# Designing a minibinder against a Methylobacterium tardum invasion associated locus B family protein

This site asks one small protein to satisfy two kinds of chemistry. A helical stretch of the target presents greasy phenylalanine and leucine side chains, while nearby strands and loops mix glutamate, lysine, glutamine and tyrosine with exposed backbone groups. The target is an invasion associated locus B family protein from Methylobacterium tardum, possibly a single domain of it.

All structures and binding outcomes here are computed predictions, not laboratory measurements.

Target sequence: MRLSFAASLALALLTPAAHAAEQLKDEAVTIGPWQVEATYKGQKFEHCVMSRETTDGMNVRFTRDADGLDLSMSSAKWKLGRGKSYPVELAAGTSVLKAEVAASGNGVSVPIKDDRFLKSLKLADSLEVRGEGSTIQVALDKSAAGLDRLESCYTKNLAPTETNPFVAPSKKP

Starting binder: QPRYHTPFEFANEAEEREFDRLFRELLDELVEQNGGASFTYSEVQRIHLAFGKEFLEEMRRKQ

Backbone model:
Amino acid sequence: MRLSFAASLALALLTPAAHAAEQLKDEAVTIGPWQVEATYKGQKFEHCVMSRETTDGMNVRFTRDADGLDLSMSSAKWKLGRGKSYPVELAAGTSVLKAEVAASGNGVSVPIKDDRFLKSLKLADSLEVRGEGSTIQVALDKSAAGLDRLESCYTKNLAPTETNPFVAPSKKP
Amino acid sequence: QPRYHTPFEFANEAEEREFDRLFRELLDELVEQNGGASFTYSEVQRIHLAFGKEFLEEMRRKQ
Repeated sequence: MRLSFAASLALALLTPAAHAAEQLKDEAVTIGPWQVEATYKGQKFEHCVMSRETTDGMNVRFTRDADGLDLSMSSAKWKLGRGKSYPVELAAGTSVLKAEVAASGNGVSVPIKDDRFLKSLKLADSLEVRGEGSTIQVALDKSAAGLDRLESCYTKNLAPTETNPFVAPSKKP
Repeated sequence: QPRYHTPFEFANEAEEREFDRLFRELLDELVEQNGGASFTYSEVQRIHLAFGKEFLEEMRRKQ
């Protein structure tokens, strides 16, 4: 019985989830083009992710974990060597940050630790990842709300259960 | 311990405990089968719904 269930359910992970966001208010939310949700290994929380798919099929993901914020991008069309790094410029509005992306398979990743650039990700219309002769452009519509929710997702799931009856729940307009 | 949306009902507490036990085993198995991968809440929610349907169908077939 158990093996039969496991084999059947493995295929369900490949099903498109066009309407799956319904009823996922506490641990997953859709904000414009962004899906913001927690991730787990078994039952253990690991980190929170904010992701979208671009019109050309690229997946863009911001991961919030104990080290801060990580940007990753992947595409089935890419063929990248593992263990390689590429110099890039990250541009958001008037903010520009020199960085190196780490490649793995069909994706790249880069930590974003500059506080000014992090603020620009909330304010700019787009993020550009400028490589050698090539630039990837990512729309940042609703990124402020998405990134704020990403932080709340992480802090909510990281902190032990802590309830303070002397502080009212705070809601900013 | 995340809470998943459960739009189905178990016949009793014993059935619910058995479902919970099997679901935990399923998640652990999926982690091992996928090289220690983590899964998003939405992915786990989809697994939970699919497993719940199959579990309840099996329980009803055994009646």

The 63-residue binder meets the target with two helices and its loops. Mutations always refer to the binder. Each candidate is built on and compared with the working design, the best so far, which is initially the starting binder.

## 1. Q45I/A50H/F51L

With Q45I/A50H/F51L, predicted binding is much weaker. In the working design's second helix, Gln45 rests against target Leu24, Ala50 grazes target Leu9, and Phe51 covers target Phe5 and Leu9. The candidate has no reliable placement on the target. A bulkier, polar histidine and a lost aromatic ring may both suit this greasy patch poorly, but their effects cannot be separated from that of Q45I.

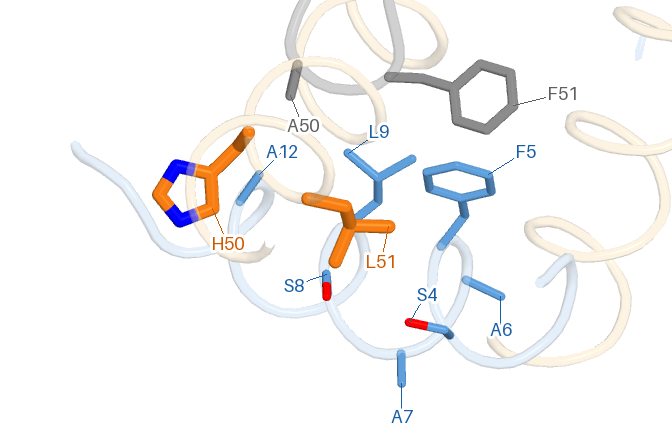
A50H and F51L overlaid on the earlier pose near target Phe5, Ala6 and Leu9, with old side chains gray, new ones orange and target residues blue. The close-ups each come from a single predicted structure, whose polar contacts are dashed; only those that persist from model to model count as bonds in the text.

## 2. F39Y

F39Y makes predicted binding weaker. Binder residue 39, in the loop between the helices, keeps its backbone hydrogen bond to target Tyr40, so the contacts do not explain the loss. The added hydroxyl may be awkward to accommodate near target Leu13.

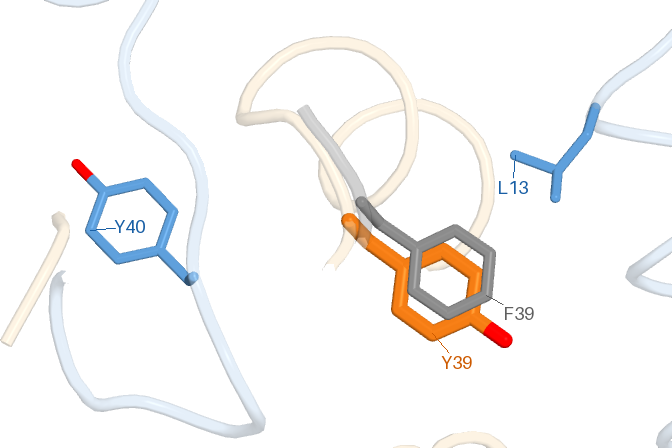
F39Y with target Leu13 and Tyr40.

## 3. R24I/Y41T/E58K

Predicted binding falls sharply with R24I/Y41T/E58K. Beforehand, binder Arg24 touches target Gln43, Glu58 touches target Met1 and Phe5, and Tyr41 lies against target Leu24, Glu27 and Tyr40 while hydrogen bonding to the target Ala38 backbone. Afterwards, no dependable pose emerges. Threonine probably cannot fill the ring's space, though either other mutation could contribute.

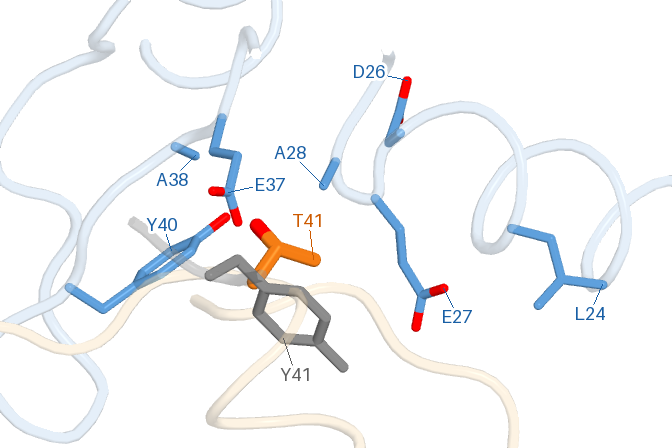
Y41T among target Leu24, Glu27, Ala38 and Tyr40.

## 4. S42H

S42H alone leaves predicted binding far weaker. Near the start of the second helix, binder Ser42 hydrogen bonds to target Gln35 and Glu37, reaching the latter through its backbone too. With histidine, the complex cannot be placed with confidence. The ring is probably too large for a polar spot that a short hydroxyl serves well.

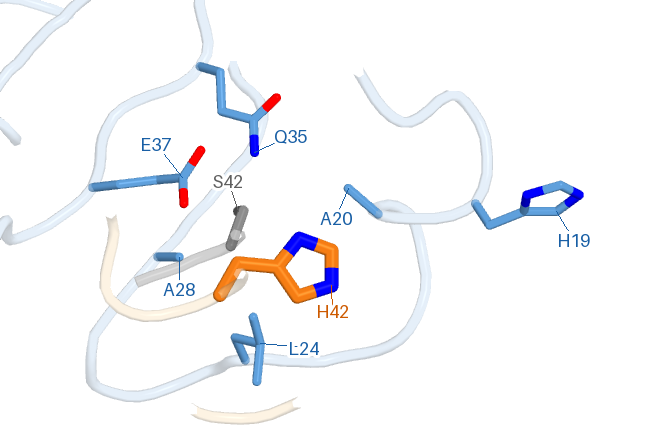
S42H beside target Gln35 and Glu37.

## 5. G36A/E43K/F51L

For G36A/E43K/F51L, predicted binding is much weaker. Originally, the backbone of binder Gly36 hydrogen bonds to target Lys41, Glu43 just reaches target Leu13, and Phe51 covers target Phe5 and Leu9. The new pose is too uncertain to read. Both candidates carrying F51L lose substantially, which casts suspicion on it without isolating it.

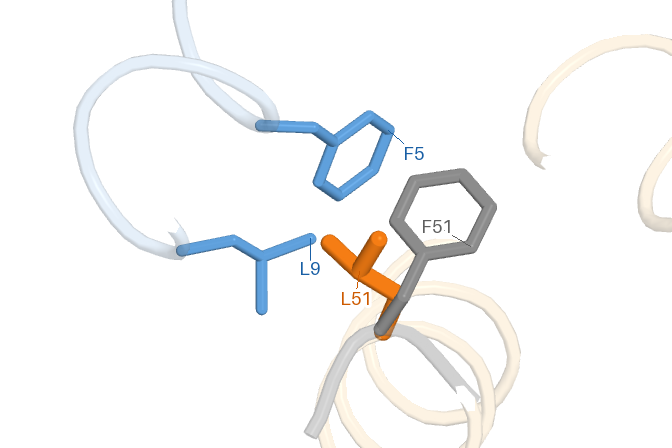
F51L overlaid on the earlier pose, with target Phe5 and Leu9.

## 6. A37W

A37W brings a large drop in predicted binding. Binder Ala37, in the connecting loop, only brushes target Lys41, and the tryptophan version finds no convincing pose. So large a side chain may crowd the loop or disturb the hydrogen bonds on either side.

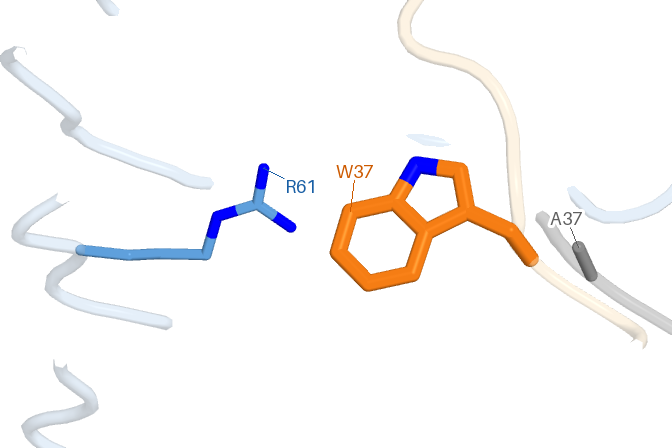
A37W near target Arg61.

## 7. Q1M/N34S/F39L

With Q1M/N34S/F39L, predicted binding is stronger. The contacts hardly change: binder residue 1 still grazes target Gln43, residue 34 has no lasting target contact, and residue 39 keeps its backbone hydrogen bond to target Tyr40. Leucine, smaller than tyrosine and lacking its hydroxyl, may fit better near target Leu13, but no single mutation can be credited. All three are carried forward in the new working design.

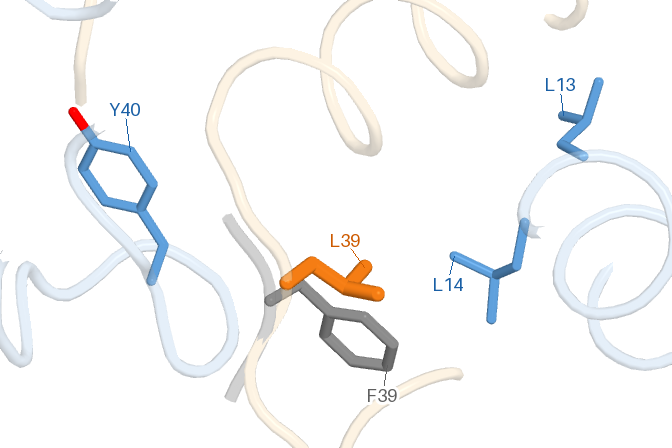
F39L with target Leu13, Leu14 and Tyr40.

## 8. R24F/L30F/E43D

R24F/L30F/E43D gives weaker predicted binding. In the binder's first helix, Phe24 touches target Gln43 as arginine did, while residues 30 and 43 make no consistent target contact before or after. The pose moves, perhaps because the added rings alter the binder's own packing, but the contacts offer no clear cause.

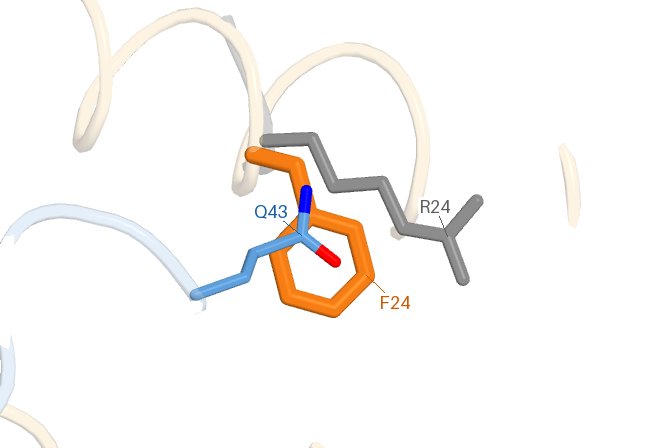
R24F beside target Gln43, with the old binder overlaid on the new pose.

## 9. R24L/L27V/E54P

Predicted binding is far weaker with R24L/L27V/E54P. Binder Leu24 and Val27 retain their predecessors' contacts with target Gln43 and Gly42, respectively, but Pro54 loses the contact that glutamate made with target Phe5. Proline lacks the backbone NH a helix needs, making distortion of the second helix a plausible, though unisolated, cause.

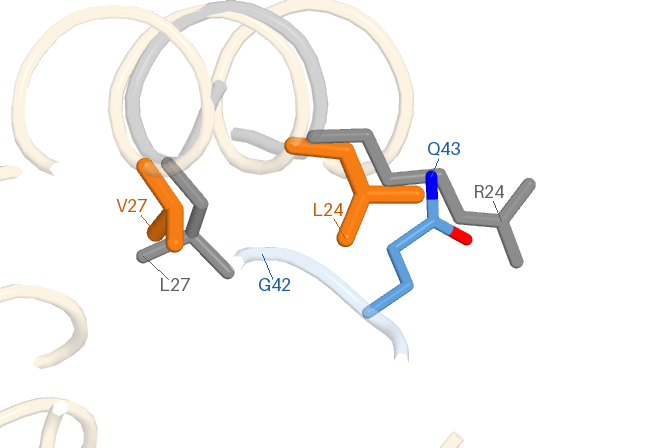
L27V and R24L near target Gly42 and Gln43, with the old binder overlaid on the new pose.

## 10. E29Q/Y41M/E43V

E29Q/Y41M/E43V results in weaker predicted binding. Binder residues 29 and 43 stay off the interface. Met41 keeps tyrosine's contacts with target Glu27, Tyr40 and the Ala38 backbone, loses target Ala28, and adds a backbone hydrogen bond to target Glu37. The pose shifts, bringing binder Met1 and Pro2 against target Gln43. A flexible methionine may support the interface less well than a flat ring, although the other mutations could be responsible.

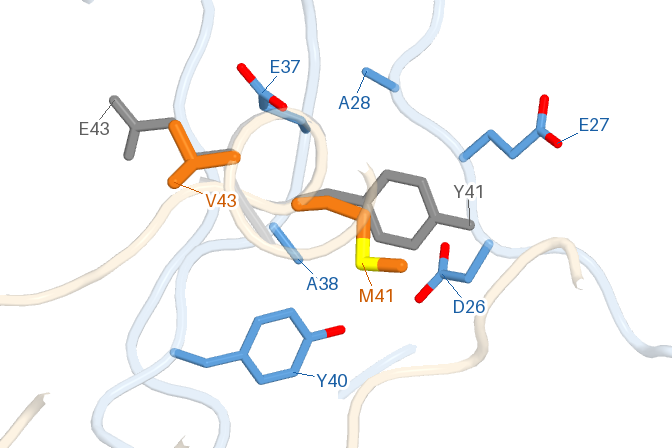
Y41M and E43V with target Glu27, Ala28, Glu37 and Tyr40, the old binder overlaid on the new pose.

## 11. V44L

V44L makes predicted binding much stronger. Valine at this position in the second helix has no steady hold on the target, whereas the longer leucine reaches target Tyr40. Burying hydrocarbon against that ring probably fills a gap, and leucine also favors helices more than valine does. Elsewhere, binder Arg24 leaves target Gln43, while Pro2 and Tyr4 settle against it and Tyr4 adds a hydrogen bond. This candidate becomes the working design.

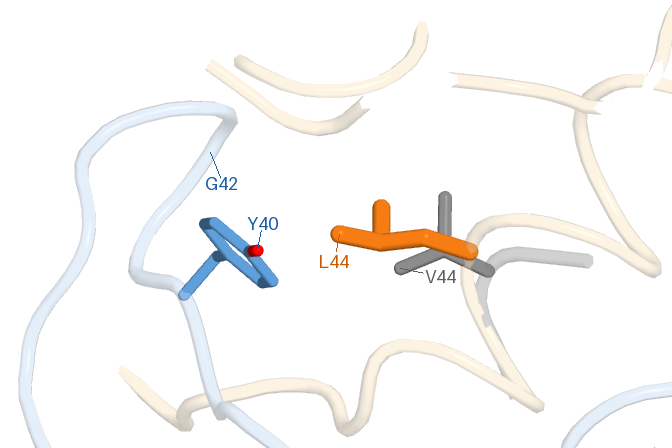
V44L with target Tyr40 and Gly42.

## 12. R3K/F23Q/E58D

With R3K/F23Q/E58D, predicted binding is weaker. Binder residue 3 trades a salt bridge with target Glu27 for a backbone hydrogen bond to target Asp26. Gln23 loses phenylalanine's packing on target Gln43, and the shorter Asp58 no longer reaches target Met1. Binder Tyr4 also releases target Gln43. New contacts from binder Met1 and Tyr41 apparently do not offset these combined losses.

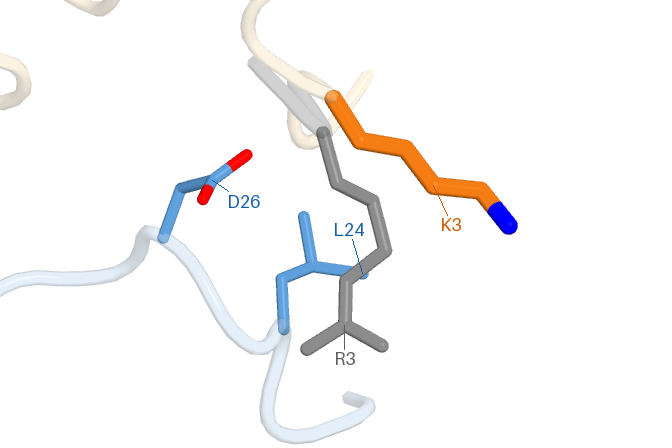
R3K near target Leu24 and Asp26, with the old binder overlaid on the new pose.

## 13. R3K/H48Y/M59Q

R3K/H48Y/M59Q leaves predicted binding about the same. Binder Lys3 only grazes target Glu27, where arginine formed a salt bridge, and residues 48 and 59 remain without stable target contacts. The pose shifts and binder Tyr4 stops packing against target Gln43. The salt bridge seems dispensable, unless the other mutations compensate. The working design is unchanged.

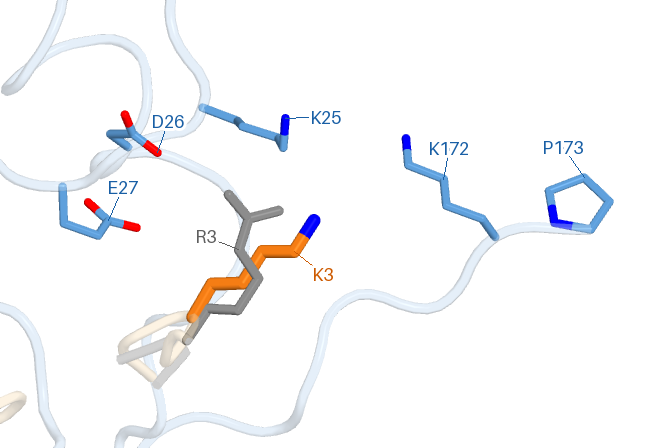
R3K with target Lys25, Asp26 and Glu27.

## 14. L27N/L39P/F55A

Predicted binding drops steeply with L27N/L39P/F55A. In the working design, Leu27 lies against target Gly42 and Gln43, Leu39 pairs with the target Tyr40 backbone, and Phe55 has no regular target contact. The candidate yields no trustworthy pose. Proline cannot donate a backbone hydrogen bond, asparagine removes nonpolar surface, and alanine may hollow out the binder. Any of these could matter.

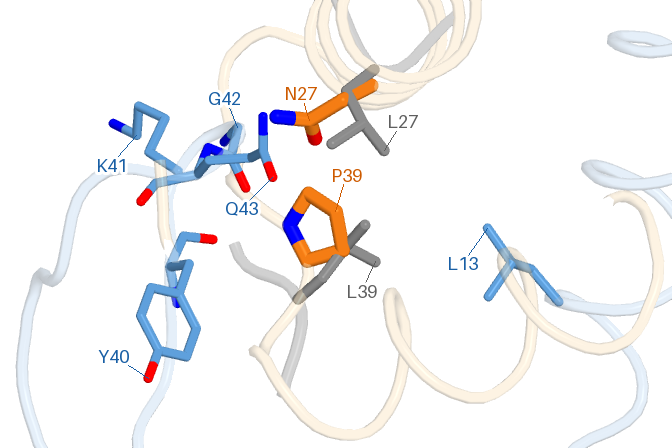
L39P and L27N overlaid on the earlier pose, near target Tyr40, Gly42 and Gln43.

## 15. G36A

On its own, G36A gives weaker predicted binding. Binder Gly36's backbone hydrogen bond to target Lys41 dwindles to a glancing contact. The pose shifts: binder Pro2 and Tyr4 leave target Gln43, Met1 moves onto it, and Pro2 and Arg3 meet target Asp26. Glycine probably permits a loop geometry that alanine strains, which also fits candidate 5.

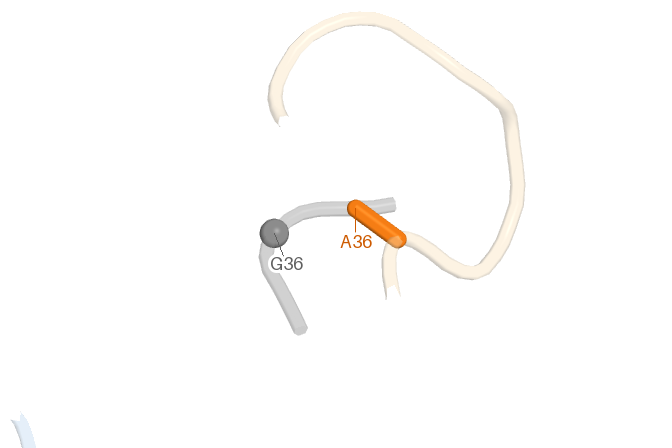
G36A with the old binder overlaid on the new pose and no target residue close enough to draw.

## 16. Y41F

Predicted binding is essentially unchanged by Y41F. Despite a shifted pose and a lost contact with target Leu24, binder Phe41 still packs against target Glu27 and Tyr40 and hydrogen bonds to the target Ala38 backbone. Together with the threonine and methionine candidates, this suggests that the ring matters more than its hydroxyl. The working design keeps tyrosine.

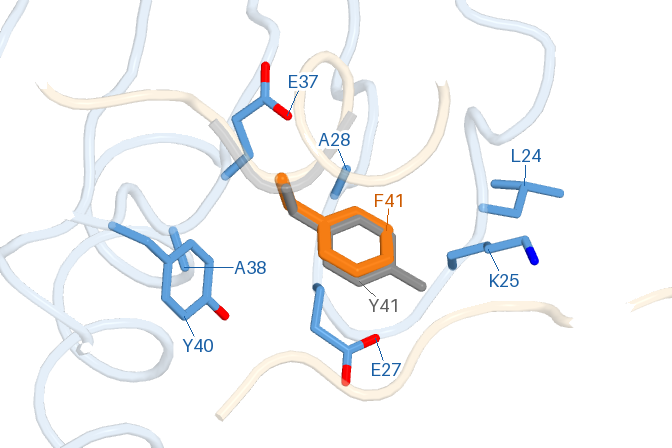
Y41F among target Leu24, Glu27, Ala38 and Tyr40.

## 17. M1I

M1I makes little difference to predicted binding. Binder Met1 skims target Tyr40 and Gln43, while Ile1 packs against Gln43 and binder Tyr4 stops doing so. Binder Arg3 and Tyr41 gain contacts with target Asp26, and His5 hydrogen bonds to target Glu27. The N-terminal loop appears to have several comparable arrangements. The mutation is not carried forward.

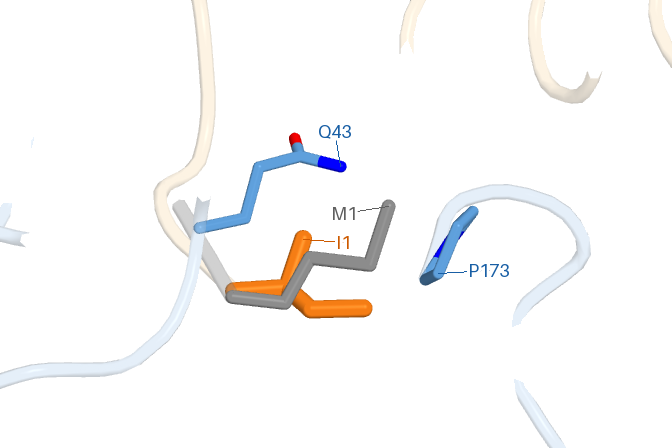
M1I with target Gln43 and Pro173.

## 18. F55I

With F55I, predicted binding is weaker. Neither side chain at binder position 55 holds a steady target contact, yet the pose shifts. Binder Tyr4 and Phe23 lose target Gln43, while Arg24 regains it, Tyr41 meets target Asp26 and Ser42 hydrogen bonds to target Gln35. The effect is presumably indirect, with the ring helping to position the binder's helices.

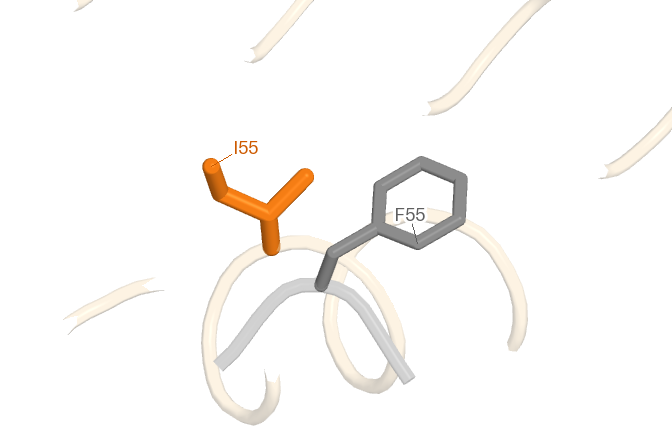
F55I with the old binder overlaid on the new pose and no target residue close enough to draw.

## What this target wants from a binder

The best design is candidate 11, carrying Q1M/N34S/F39L/V44L. Its predicted binding is much stronger than the starting binder's, and its interface is modelled with confidence.

Final binder: MPRYHTPFEFANEAEEREFDRLFRELLDELVEQSGGASLTYSELQRIHLAFGKEFLEEMRRKQ

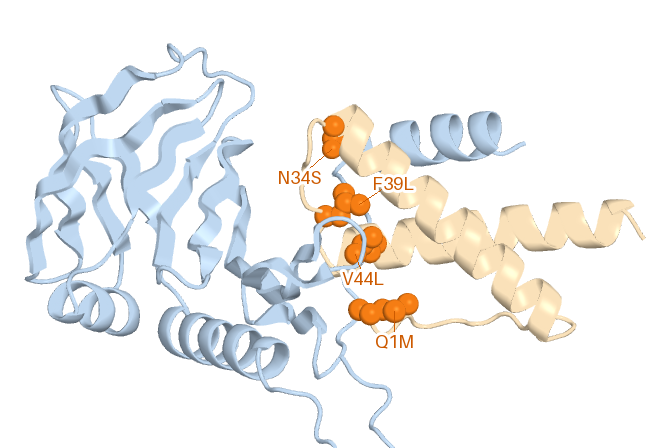
The whole final complex, with the target pale blue, the binder pale orange and side chains that differ from the start as orange spheres.

The predictions favor a binder whose connecting loop and second helix grip the target strand running from Glu37 to Lys41. They prefer glycine at binder position 36, a small residue at 37, leucine at 39 with its backbone paired to target Tyr40, an aromatic ring at 41 and a small hydrogen-bonding serine at 42. The clearest single gain comes from leucine at 44, packed against target Tyr40.

Around this center, binder Leu26, Ile47 and Phe51 cover the target's greasy helix, while Pro2, Tyr4, Phe23 and Leu27 surround target Gln43. None of these is tested alone, so their individual importance is less certain. Binder Phe55 appears worth keeping even without a steady target contact, whereas position 1 and the Tyr41 hydroxyl allow some freedom.

The predictions disfavor alanine at binder position 36, bulky rings at 37 or 42, tyrosine at 39 and isoleucine at 55. Proline at 39 or 54 and leucine at 51 also look risky, though each appears only alongside other mutations.